# Designing a minibinder against a sigma-70 region 4 protein

The target is an RNA polymerase sigma-70 region 4 domain-containing protein from Eubacteriales.

Target sequence: MKRSTIKKAMENLRAARTQVDSIERSIQNIHSGYAKDSVKASSPNFPYTEHTVVVEGYTEGEHQRALADLEIKREHWMHQVRIAERVLNRVEPEMQDILRRYYENGQTMEEIGEALGYTKGRISQKIKVFFSESKD

Starting binder sequence: SDAELFAELQRELAIEMEKIIPFLSKKYGVPEEELREMVRESMKLLAEQFGLDYAEFAAFLEQ

A model of the two together, with the target as the first chain:
């Protein structure tokens, strides 16, 4: 199967959305004061979580750098999501549905075929033809 | 072509990153040079995940 930049962006879509969600939770946890609750877990008697140690052990400057780094990473992953969305918005509606089910929602080709009234082989062919028509 | 579209979108990201560096520097009190290093490292990792030529990708960042 010939790989293309567009196929790669689509393959990464689910991972990119997961990363955005994870980063947003990390930023929210820092802002919500999660570290205050973790301070009560006694150090000598409790295995530390990475979140607890990171928040508690940082100076204010290290804390601000961590937030800035998270915002930079969020922007990168959001950009990858936006690339995939621009691709999807240019695709015919049936093909867009197939690509979203397969690359975004993680459905198998068999599940997609059952939902849309096609065989697994037909779904595989539609996806293969779509990316075979892409040129560098 | 798809390759040209992707290259254009990556250039757009580089432009947006250059805009946000001064904003984040002011917001969090982090020197801009330090933020540029964070951006460079992040974009290098993402380029590797996409199988892109990092030298070509870095050229977009320097525009």
């Amino acid at each position: 199967m010939k790989r293309s930049t567009i196929k790669k962006a689509m393959e990464n879509l689910r991972a990119a959305r997961t990363q955005v969600d994870s980063i947003e939770r990390s930023i929210q946890n820092i802002h919500s004061g999660y570290a205050k609750d973790s301070v009560k877990a006694s150090s000598p008697n409790f295995p530390y979580t990475e979140h607890t140690v990171v928040v508690e052990g940082y100076t204010e400057g290290e804390h601000q750098r961590a937030l800035a780094d998270l915002e930079i990473k969020r922007e990168h992953w959001m950009h990858q999501v936006r690339i995939a969305e621009r691709v999807l918005n240019r695709v015919e509606p049936e093909m867009q549905d197939i690509l979203r089910r397969y690359y975004e929602n993680g459905q198998t080709m068999e599940e997609i075929g059952e939902a849309l009234g096609y065989t697994k082989g037909r779904i595989s062919q539609k996806i293969k033809v779509f990316f075979s028509e892409s040129k560098d | 072509s798809d390759a040209e579209l992707f290259a254009e979108l990556q250039r757009e990201l580089a432009i947006e990153m250059e805009k946000i560096i001064p904003f984040l520097s002011k917001k969090y009190g982090v020197p801009e040079e330090e933020l540029r290093e964070m951006v460079r490292e992040s974009m290098k990792l993402l380029a590797e995940q996409f199988g892109l030529d990092y030298a070509e990708f870095a050229a977009f960042l320097e525009q």

Every structure and binding outcome described here comes from computation, not from experiment.

## Binder helices 1 and 2 around target His76 and His79

Step 1. Binder Leu13, in helix 1, rests on target His79, while Phe50, in helix 2, lies against target Lys8, Ala9 and Gln80. What follows from mutating Leu13 to Gln and Phe50 to Glu?

Result: The design ranks about level with the start, which remains the running best. The binder shifts, and Gln13 keeps the His79 contact while hydrogen bonding to target His76. Glu50 only grazes target Trp77. The new bond may offset the lost packing, but the two effects cannot be separated.

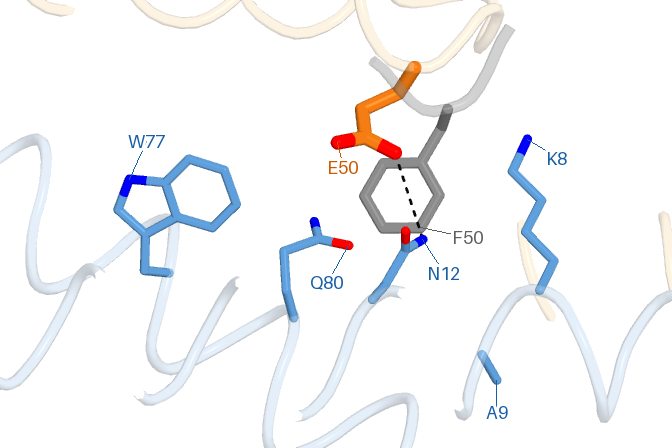
Phe50 to Glu near target Lys8, Ala9, Trp77 and Gln80, with the old side chain gray, the new one orange and target residues blue. The close-ups each come from a single predicted structure, whose polar contacts are dashed; only those that persist from model to model count as bonds in the text.

Step 2. Binder Met17 touches target Glu75 and His76, a turn along from Leu13 on His79. What if Leu13 to Gln is paired with Met17 to Arg?

Result: Computed binding goes down. Gln13 still meets His79, but Arg17 finds no lasting partner, the binder moves, and its Phe6 leaves target Ile83. Losing the methionine's packing is a plausible cause, though that mutation is not tested alone.

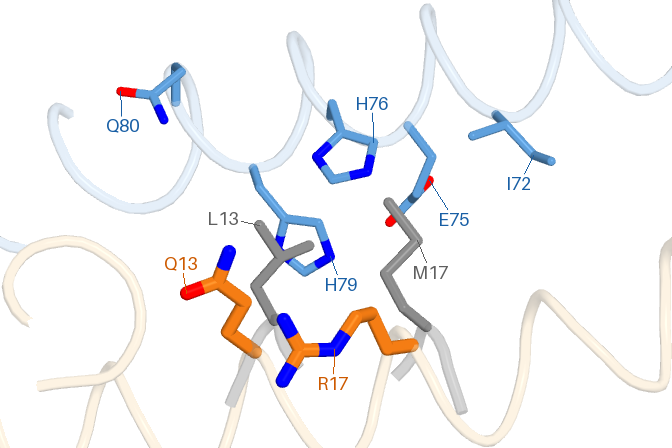
Leu13 to Gln and Met17 to Arg, with target Glu75, His76 and His79.

Step 3. Binder Gln49, in helix 2, makes a backbone hydrogen bond with target Lys8. How does Gln49 to Arg fare?

Result: The ranking hardly moves, and the start is kept. In a shifted pose, Arg49 lies against target Trp77 and binder Phe50 reaches target Ile83, while contacts with target Thr5, Ile6 and Arg65 are lost. Gains and losses appear to cancel.

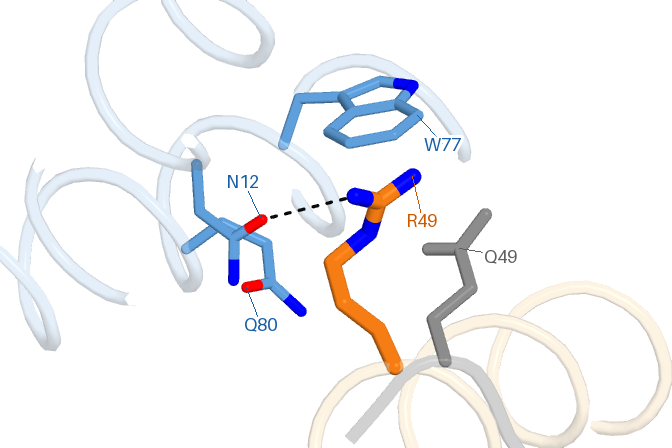
Gln49 to Arg near target Asn12, Trp77 and Gln80, with the old binder overlaid on the new pose.

Step 4. Binder Glu16, in helix 1, has no stable target contact, and Leu46, in helix 2, sits on target His76. What do Glu16 to Arg and Leu46 to Ile do together?

Result: The design ranks far higher and becomes the running best. Arg16 lies against target Arg82 despite their like charges, and Ile46 spans target His76 and His79. Binder Leu5 gains contact with target Arg86, while binder Glu34 loses its salt bridge to target Arg65. Broader packing may explain the gain, but neither mutation can be credited alone.

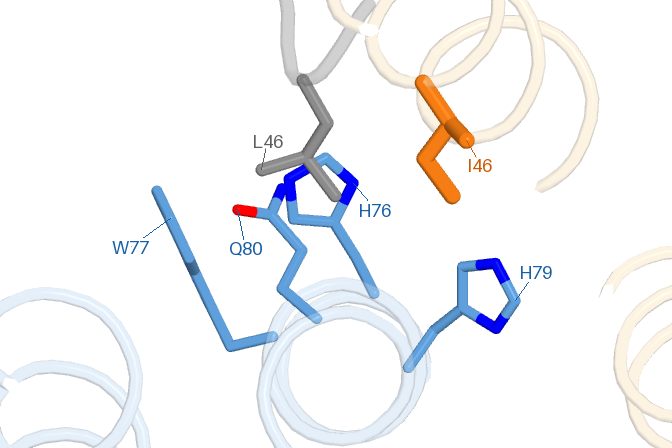
Leu46 to Ile, with target His76, Trp77, His79 and Gln80.

## Toward the two ends of helix 1

Step 5. Binder Leu24 nestles against target Glu71 and Ile72. What is the effect of Leu24 to Ile?

Result: The mutation is predicted to destabilize the complex. Ile24 keeps Ile72 but trades Glu71 for target Ala68. The two side chains are the same size, so branching nearer the backbone probably fits this surface less well.

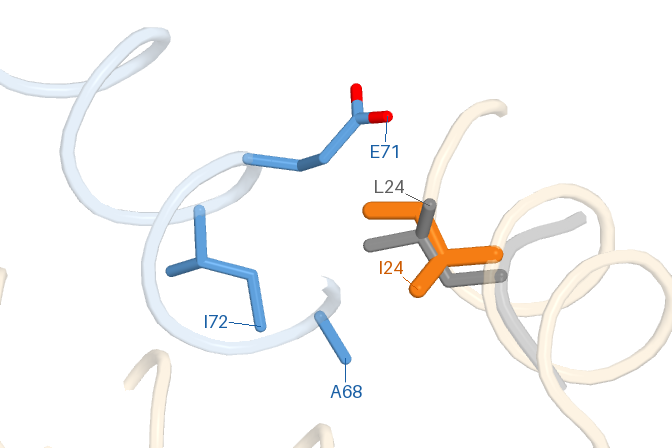
Leu24 to Ile, with target Ala68, Glu71 and Ile72.

Step 6. Binder Leu9 sits among target Arg82, Ile83 and Arg86. What happens with Leu9 to Glu?

Result: The design ranks lower. Glu9 forms a salt bridge with Arg86 and stays on Ile83, but leaves Arg82. The charge pair probably fails to repay the cost of drawing a carboxylate out of water and setting it against a nonpolar side chain.

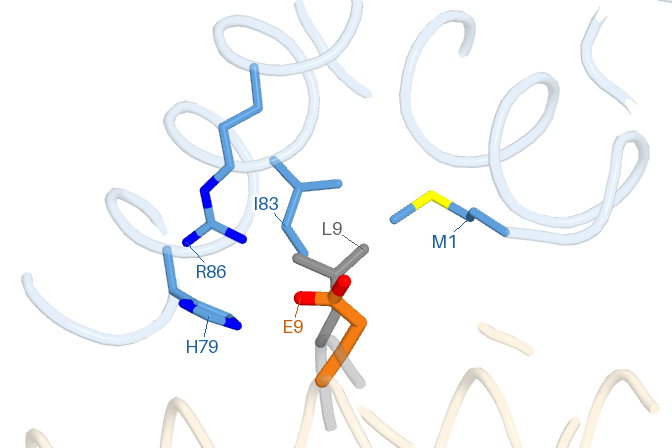
Leu9 to Glu near target His79, Ile83 and Arg86, with the old binder overlaid on the new pose.

Step 7. Binder Ser1, just before helix 1, brushes target Arg90, Lys135 and Asp136, and binder Glu12 forms a salt bridge with target Arg86. How do Ser1 to Asn and Glu12 to Ile fare?

Result: Computed binding goes down sharply. Neither new residue holds a target contact. Because Ser1 was so lightly engaged, the broken salt bridge is the likelier cause, though the pairing leaves this unproven.

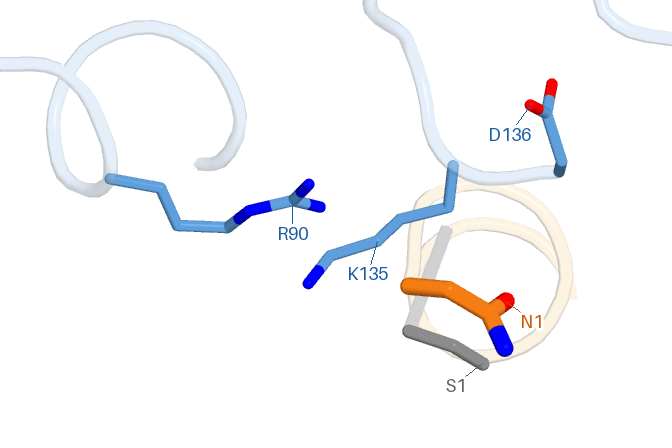
Ser1 to Asn, with target Arg90, Lys135 and Asp136.

Step 8. Binder Tyr28 covers target Gln64, Leu67, Ala68 and Glu71, and hydrogen bonds to Glu71. In helix 2, binder Glu34 only skims target Arg65. What comes of Tyr28 to Leu with Glu34 to Arg?

Result: The pair ranks lower. Leu28 keeps the other contacts but loses Glu71, and binder Lys27 loses its salt bridge to that same glutamate. Arg34 puts positive charge beside Arg65. Either the release of Glu71 or the repulsion could be responsible.

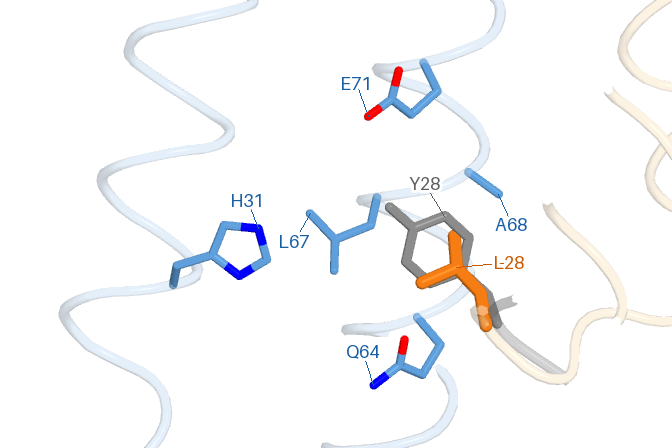
Tyr28 to Leu, with target Gln64, Leu67, Ala68 and Glu71.

## The middle of helix 1

Step 9. In the running best, binder Leu13 still rests on target His79. What does Leu13 to Tyr do?

Result: It is predicted to stabilize the complex, and Tyr13 joins Arg16 and Ile46 in the running best. Its partner is still His79, so no new contact explains the gain. An aromatic ring may simply cover the flat histidine ring better than leucine does.

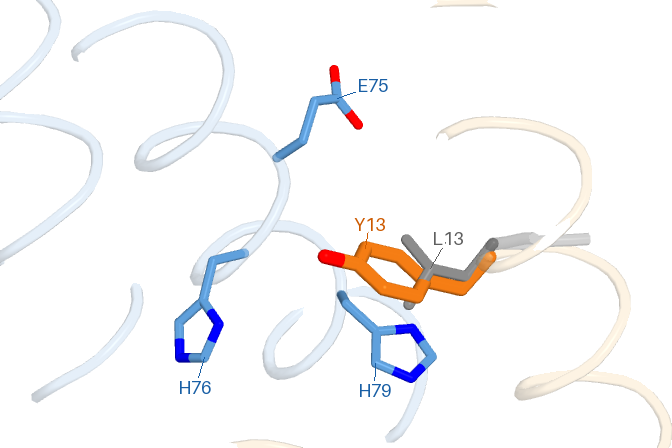
Leu13 to Tyr, with target Glu75, His76 and His79.

Step 10. Binder Arg16 now forms a salt bridge with target Glu75 while lying against target Arg82. How does Arg16 to Tyr compare?

Result: Computed binding goes down. Tyr16 touches Glu75 but cannot pair with its charge, and the Arg82 contact disappears. Arginine's salt bridge and packing seem to outweigh any repulsion from Arg82.

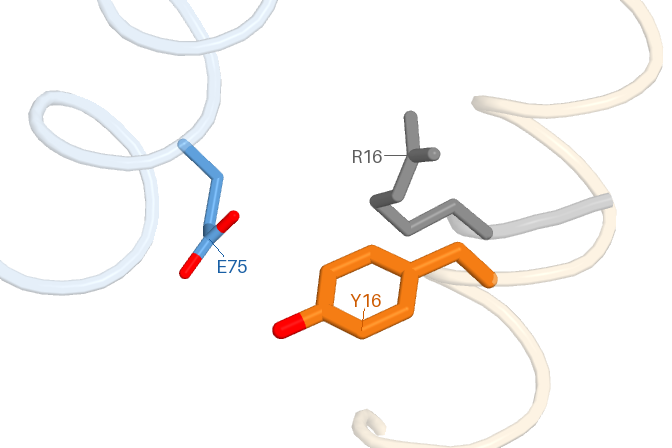
Arg16 to Tyr beside target Glu75, with the old binder overlaid on the new pose.

## Helices 2 and 3 and their neighbors

Step 11. In helix 2, binder Leu35 makes glancing contact with target Ala68 and Ile72, and Phe50 leans on target Ile83. What follows from Leu35 to Asp and Phe50 to Met?

Result: The design ranks far lower. Its placement on the target is too uncertain for contacts to be read. Aspartate may disrupt nonpolar packing around position 35, perhaps within the binder itself, but Met50 could also contribute.

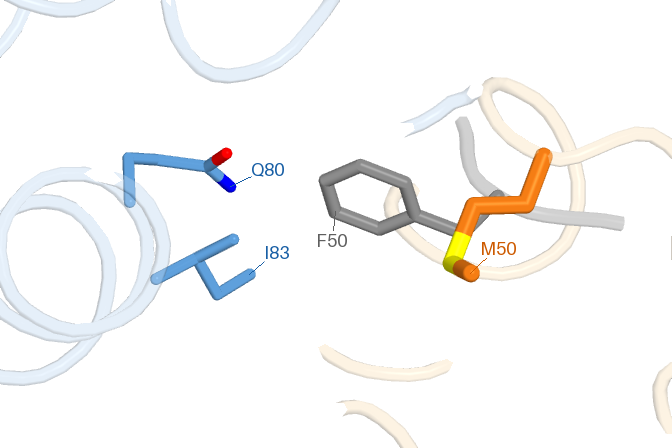
Phe50 to Met near target Gln80 and Ile83, with the variant overlaid on the earlier design's pose.

Step 12. Binder Ala59, in helix 3, has no regular partner on the target. What is the effect of Ala59 to Glu?

Result: The mutation is predicted to destabilize the complex. Glu59 also stays clear of the target, yet contacts change elsewhere. Binder Tyr13 gains a hydrogen bond to target His76, while binder Phe6, Leu45 and Ile46 leave target Ile83, His76 and His79, respectively. The effect appears indirect, and its origin is unclear.

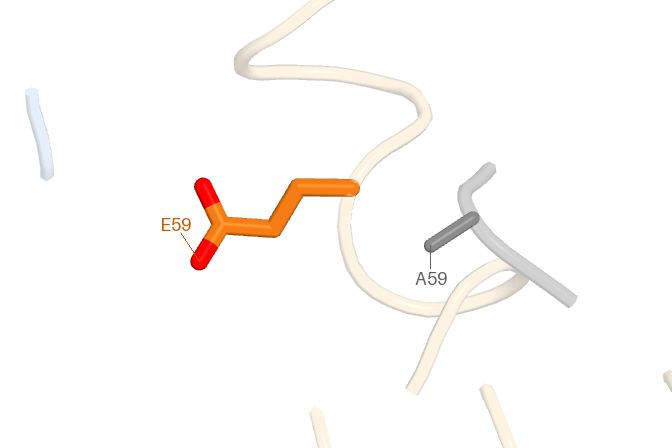
Ala59 to Glu, with the old binder overlaid on the new pose and no target residue near enough to draw.

Step 13. Binder Ser42, in helix 2, hydrogen bonds to target His76, and Arg16 engages target Glu75 and Arg82. What if Ser42 to Asp accompanies Arg16 to Tyr?

Result: Computed binding goes down steeply. Tyr16 again touches Glu75. Asp42 forms a salt bridge with target Lys73 and meets His76 without the hydrogen bond, while binder Leu45 leaves His76 and Ile46 leaves target His79. Arg16 to Tyr alone costs less, so Asp42 probably adds to the loss by unsettling the histidine contacts.

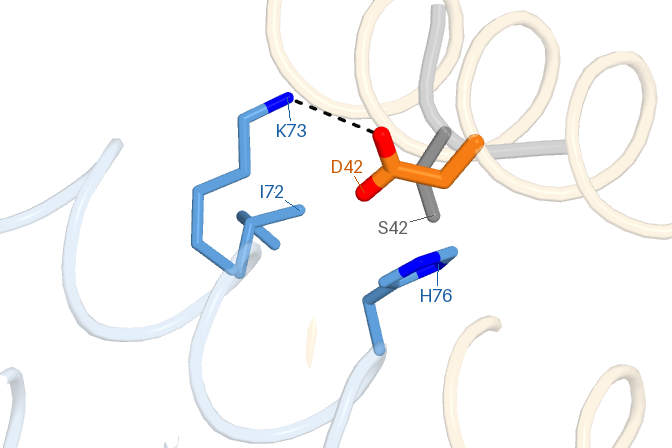
Ser42 to Asp, with target Ile72, Lys73 and His76.

Step 14. Binder Gln49 now hydrogen bonds to target Gln80. What does Gln49 to Thr do?

Result: The design ranks about the same, so the running best stands. Thr49 makes a backbone hydrogen bond with target Lys8, and binder Leu35 and Phe50 settle against target Ile72 and Ala9, respectively. These contacts may make up for the lost bond.

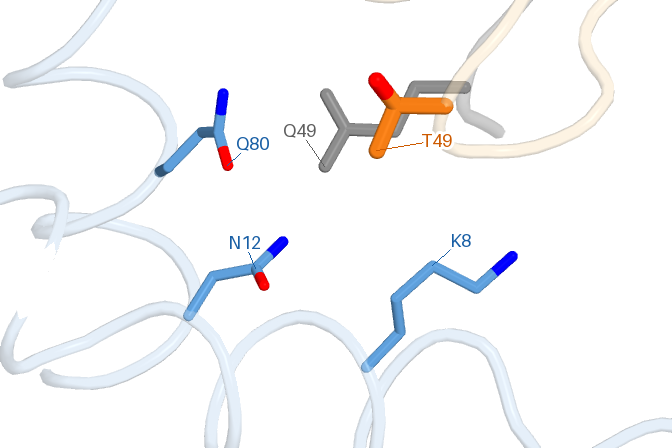
Gln49 to Thr, with target Lys8, Asn12 and Gln80.

Step 15. Binder Arg11, in helix 1, holds no target contact, while Gln49 retains its bond to target Gln80. How does Arg11 to Lys fare alongside Gln49 to Thr?

Result: Computed binding is essentially unchanged, and neither mutation is kept. Lys11 is also unengaged, and Thr49 rests against target Lys8. Keeping the same charge at a position off the interface probably disturbs little.

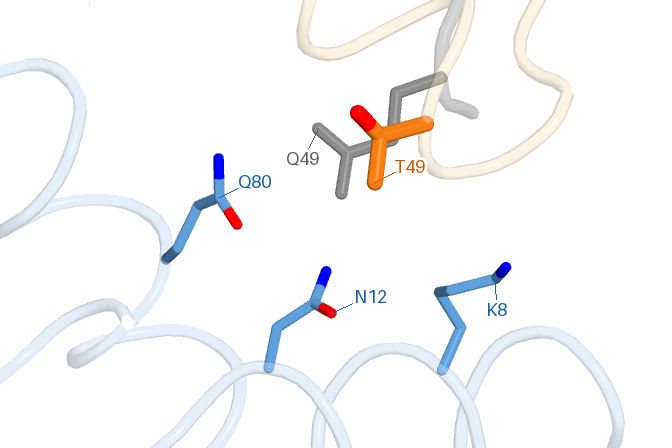
Gln49 to Thr in the paired variant, with target Lys8, Asn12 and Gln80.

## The nonpolar face of helix 1

Step 16. Binder Ile20 lies against target Glu75. What comes of Ile20 to Leu?

Result: The design ranks lower. Leu20 still touches Glu75, and new contacts form elsewhere, but binder Phe6, Leu45 and Ile46 lose the same partners as in step 12. Isoleucine's shape may help seat both helices.

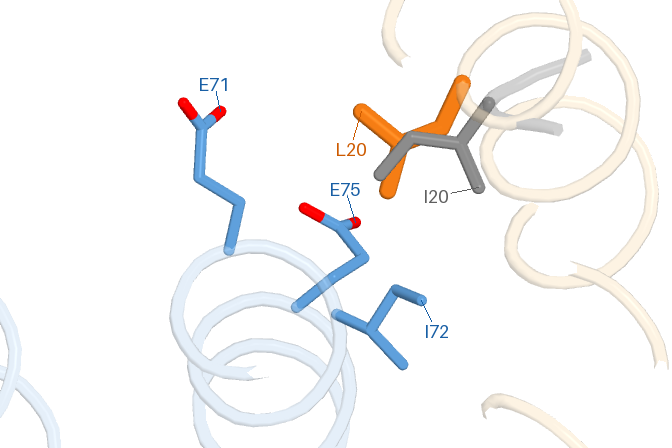
Ile20 to Leu, with target Glu71, Ile72 and Glu75.

Step 17. Binder Leu9 now contacts target Ile83 and Arg86. What happens with Leu9 to Phe?

Result: The mutation is predicted to destabilize the complex. Phe9 keeps both partners and helix 2 reaches target Phe46, but binder Asp2, Leu5 and Phe6 leave target Ile6, Arg86 and Ile83, respectively. The ring may crowd its neighbors. Together with step 6, this suggests a site for a medium-sized nonpolar residue.

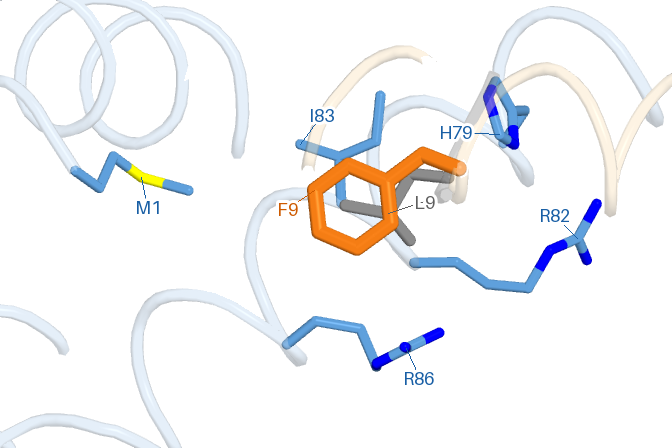
Leu9 to Phe, with target His79, Arg82, Ile83 and Arg86.

Step 18. Binder Leu5 lies along target Arg86, and Tyr13 covers target His79. What do Leu5 to Glu and Tyr13 to Phe do together?

Result: Computed binding goes down. Glu5 touches target Met1 instead of Arg86, and Phe13 meets target Glu75 as well as His79. Binder Asp2 and Phe6 leave target Ile6 and Thr5, respectively. The start of helix 1 may be less well anchored, though the missing tyrosine hydroxyl could also matter.

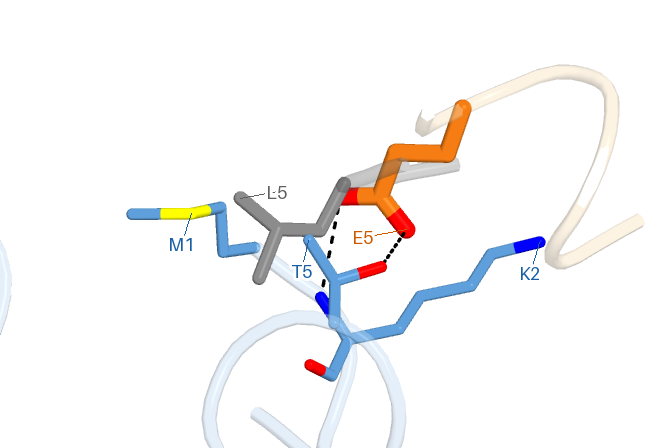
Leu5 to Glu near target Met1, Lys2 and Thr5, with the old binder overlaid on the new pose.

## The whole interface

The overall best is the design from step 9, carrying Leu13 to Tyr, Glu16 to Arg and Leu46 to Ile. It ranks far higher than the start, and its interface is predicted with confidence.

Final binder sequence: SDAELFAELQREYAIRMEKIIPFLSKKYGVPEEELREMVRESMKLIAEQFGLDYAEFAAFLEQ

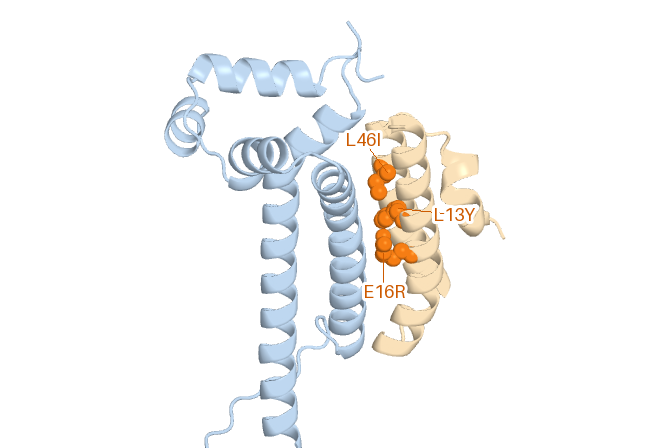
The final complex, with the target pale blue, the binder pale orange and the side chains that differ from the start as orange spheres.

The predictions favor a binder that lays helices 1 and 2 along the target's helical stretch from Gln64 to Arg86. On helix 1, side-chain shape matters: leucine is preferred at 9 against target Ile83, tyrosine at 13 against His79, isoleucine at 20 against Glu75, and leucine at 24 against Glu71 and Ile72.

Polar contacts flank this strip. Binder Arg16 pairs with target Glu75, binder Glu8 and Glu12 with target Arg86, and binder Lys27 and Tyr28 with target Glu71. On helix 2, the favored design meets target His76 with a small, hydrogen-bonding Ser42 and nonpolar Leu45 and Ile46. Support for keeping binder Leu5, Glu12, Met17, Tyr28 and Ile46 comes from paired mutations and is less certain. Positions 11 and 49 tolerate the substitutions tried.

The predictions argue against charge or extra bulk at binder position 9, swapping leucine and isoleucine at 20 or 24, tyrosine at 16, and glutamate at 59, even though that position lies off the interface. More tentatively, they disfavor acids at 5, 35 and 42 and arginine at 17 and 34. They favor keeping the existing packing and charge pairs over trading them for a new salt bridge.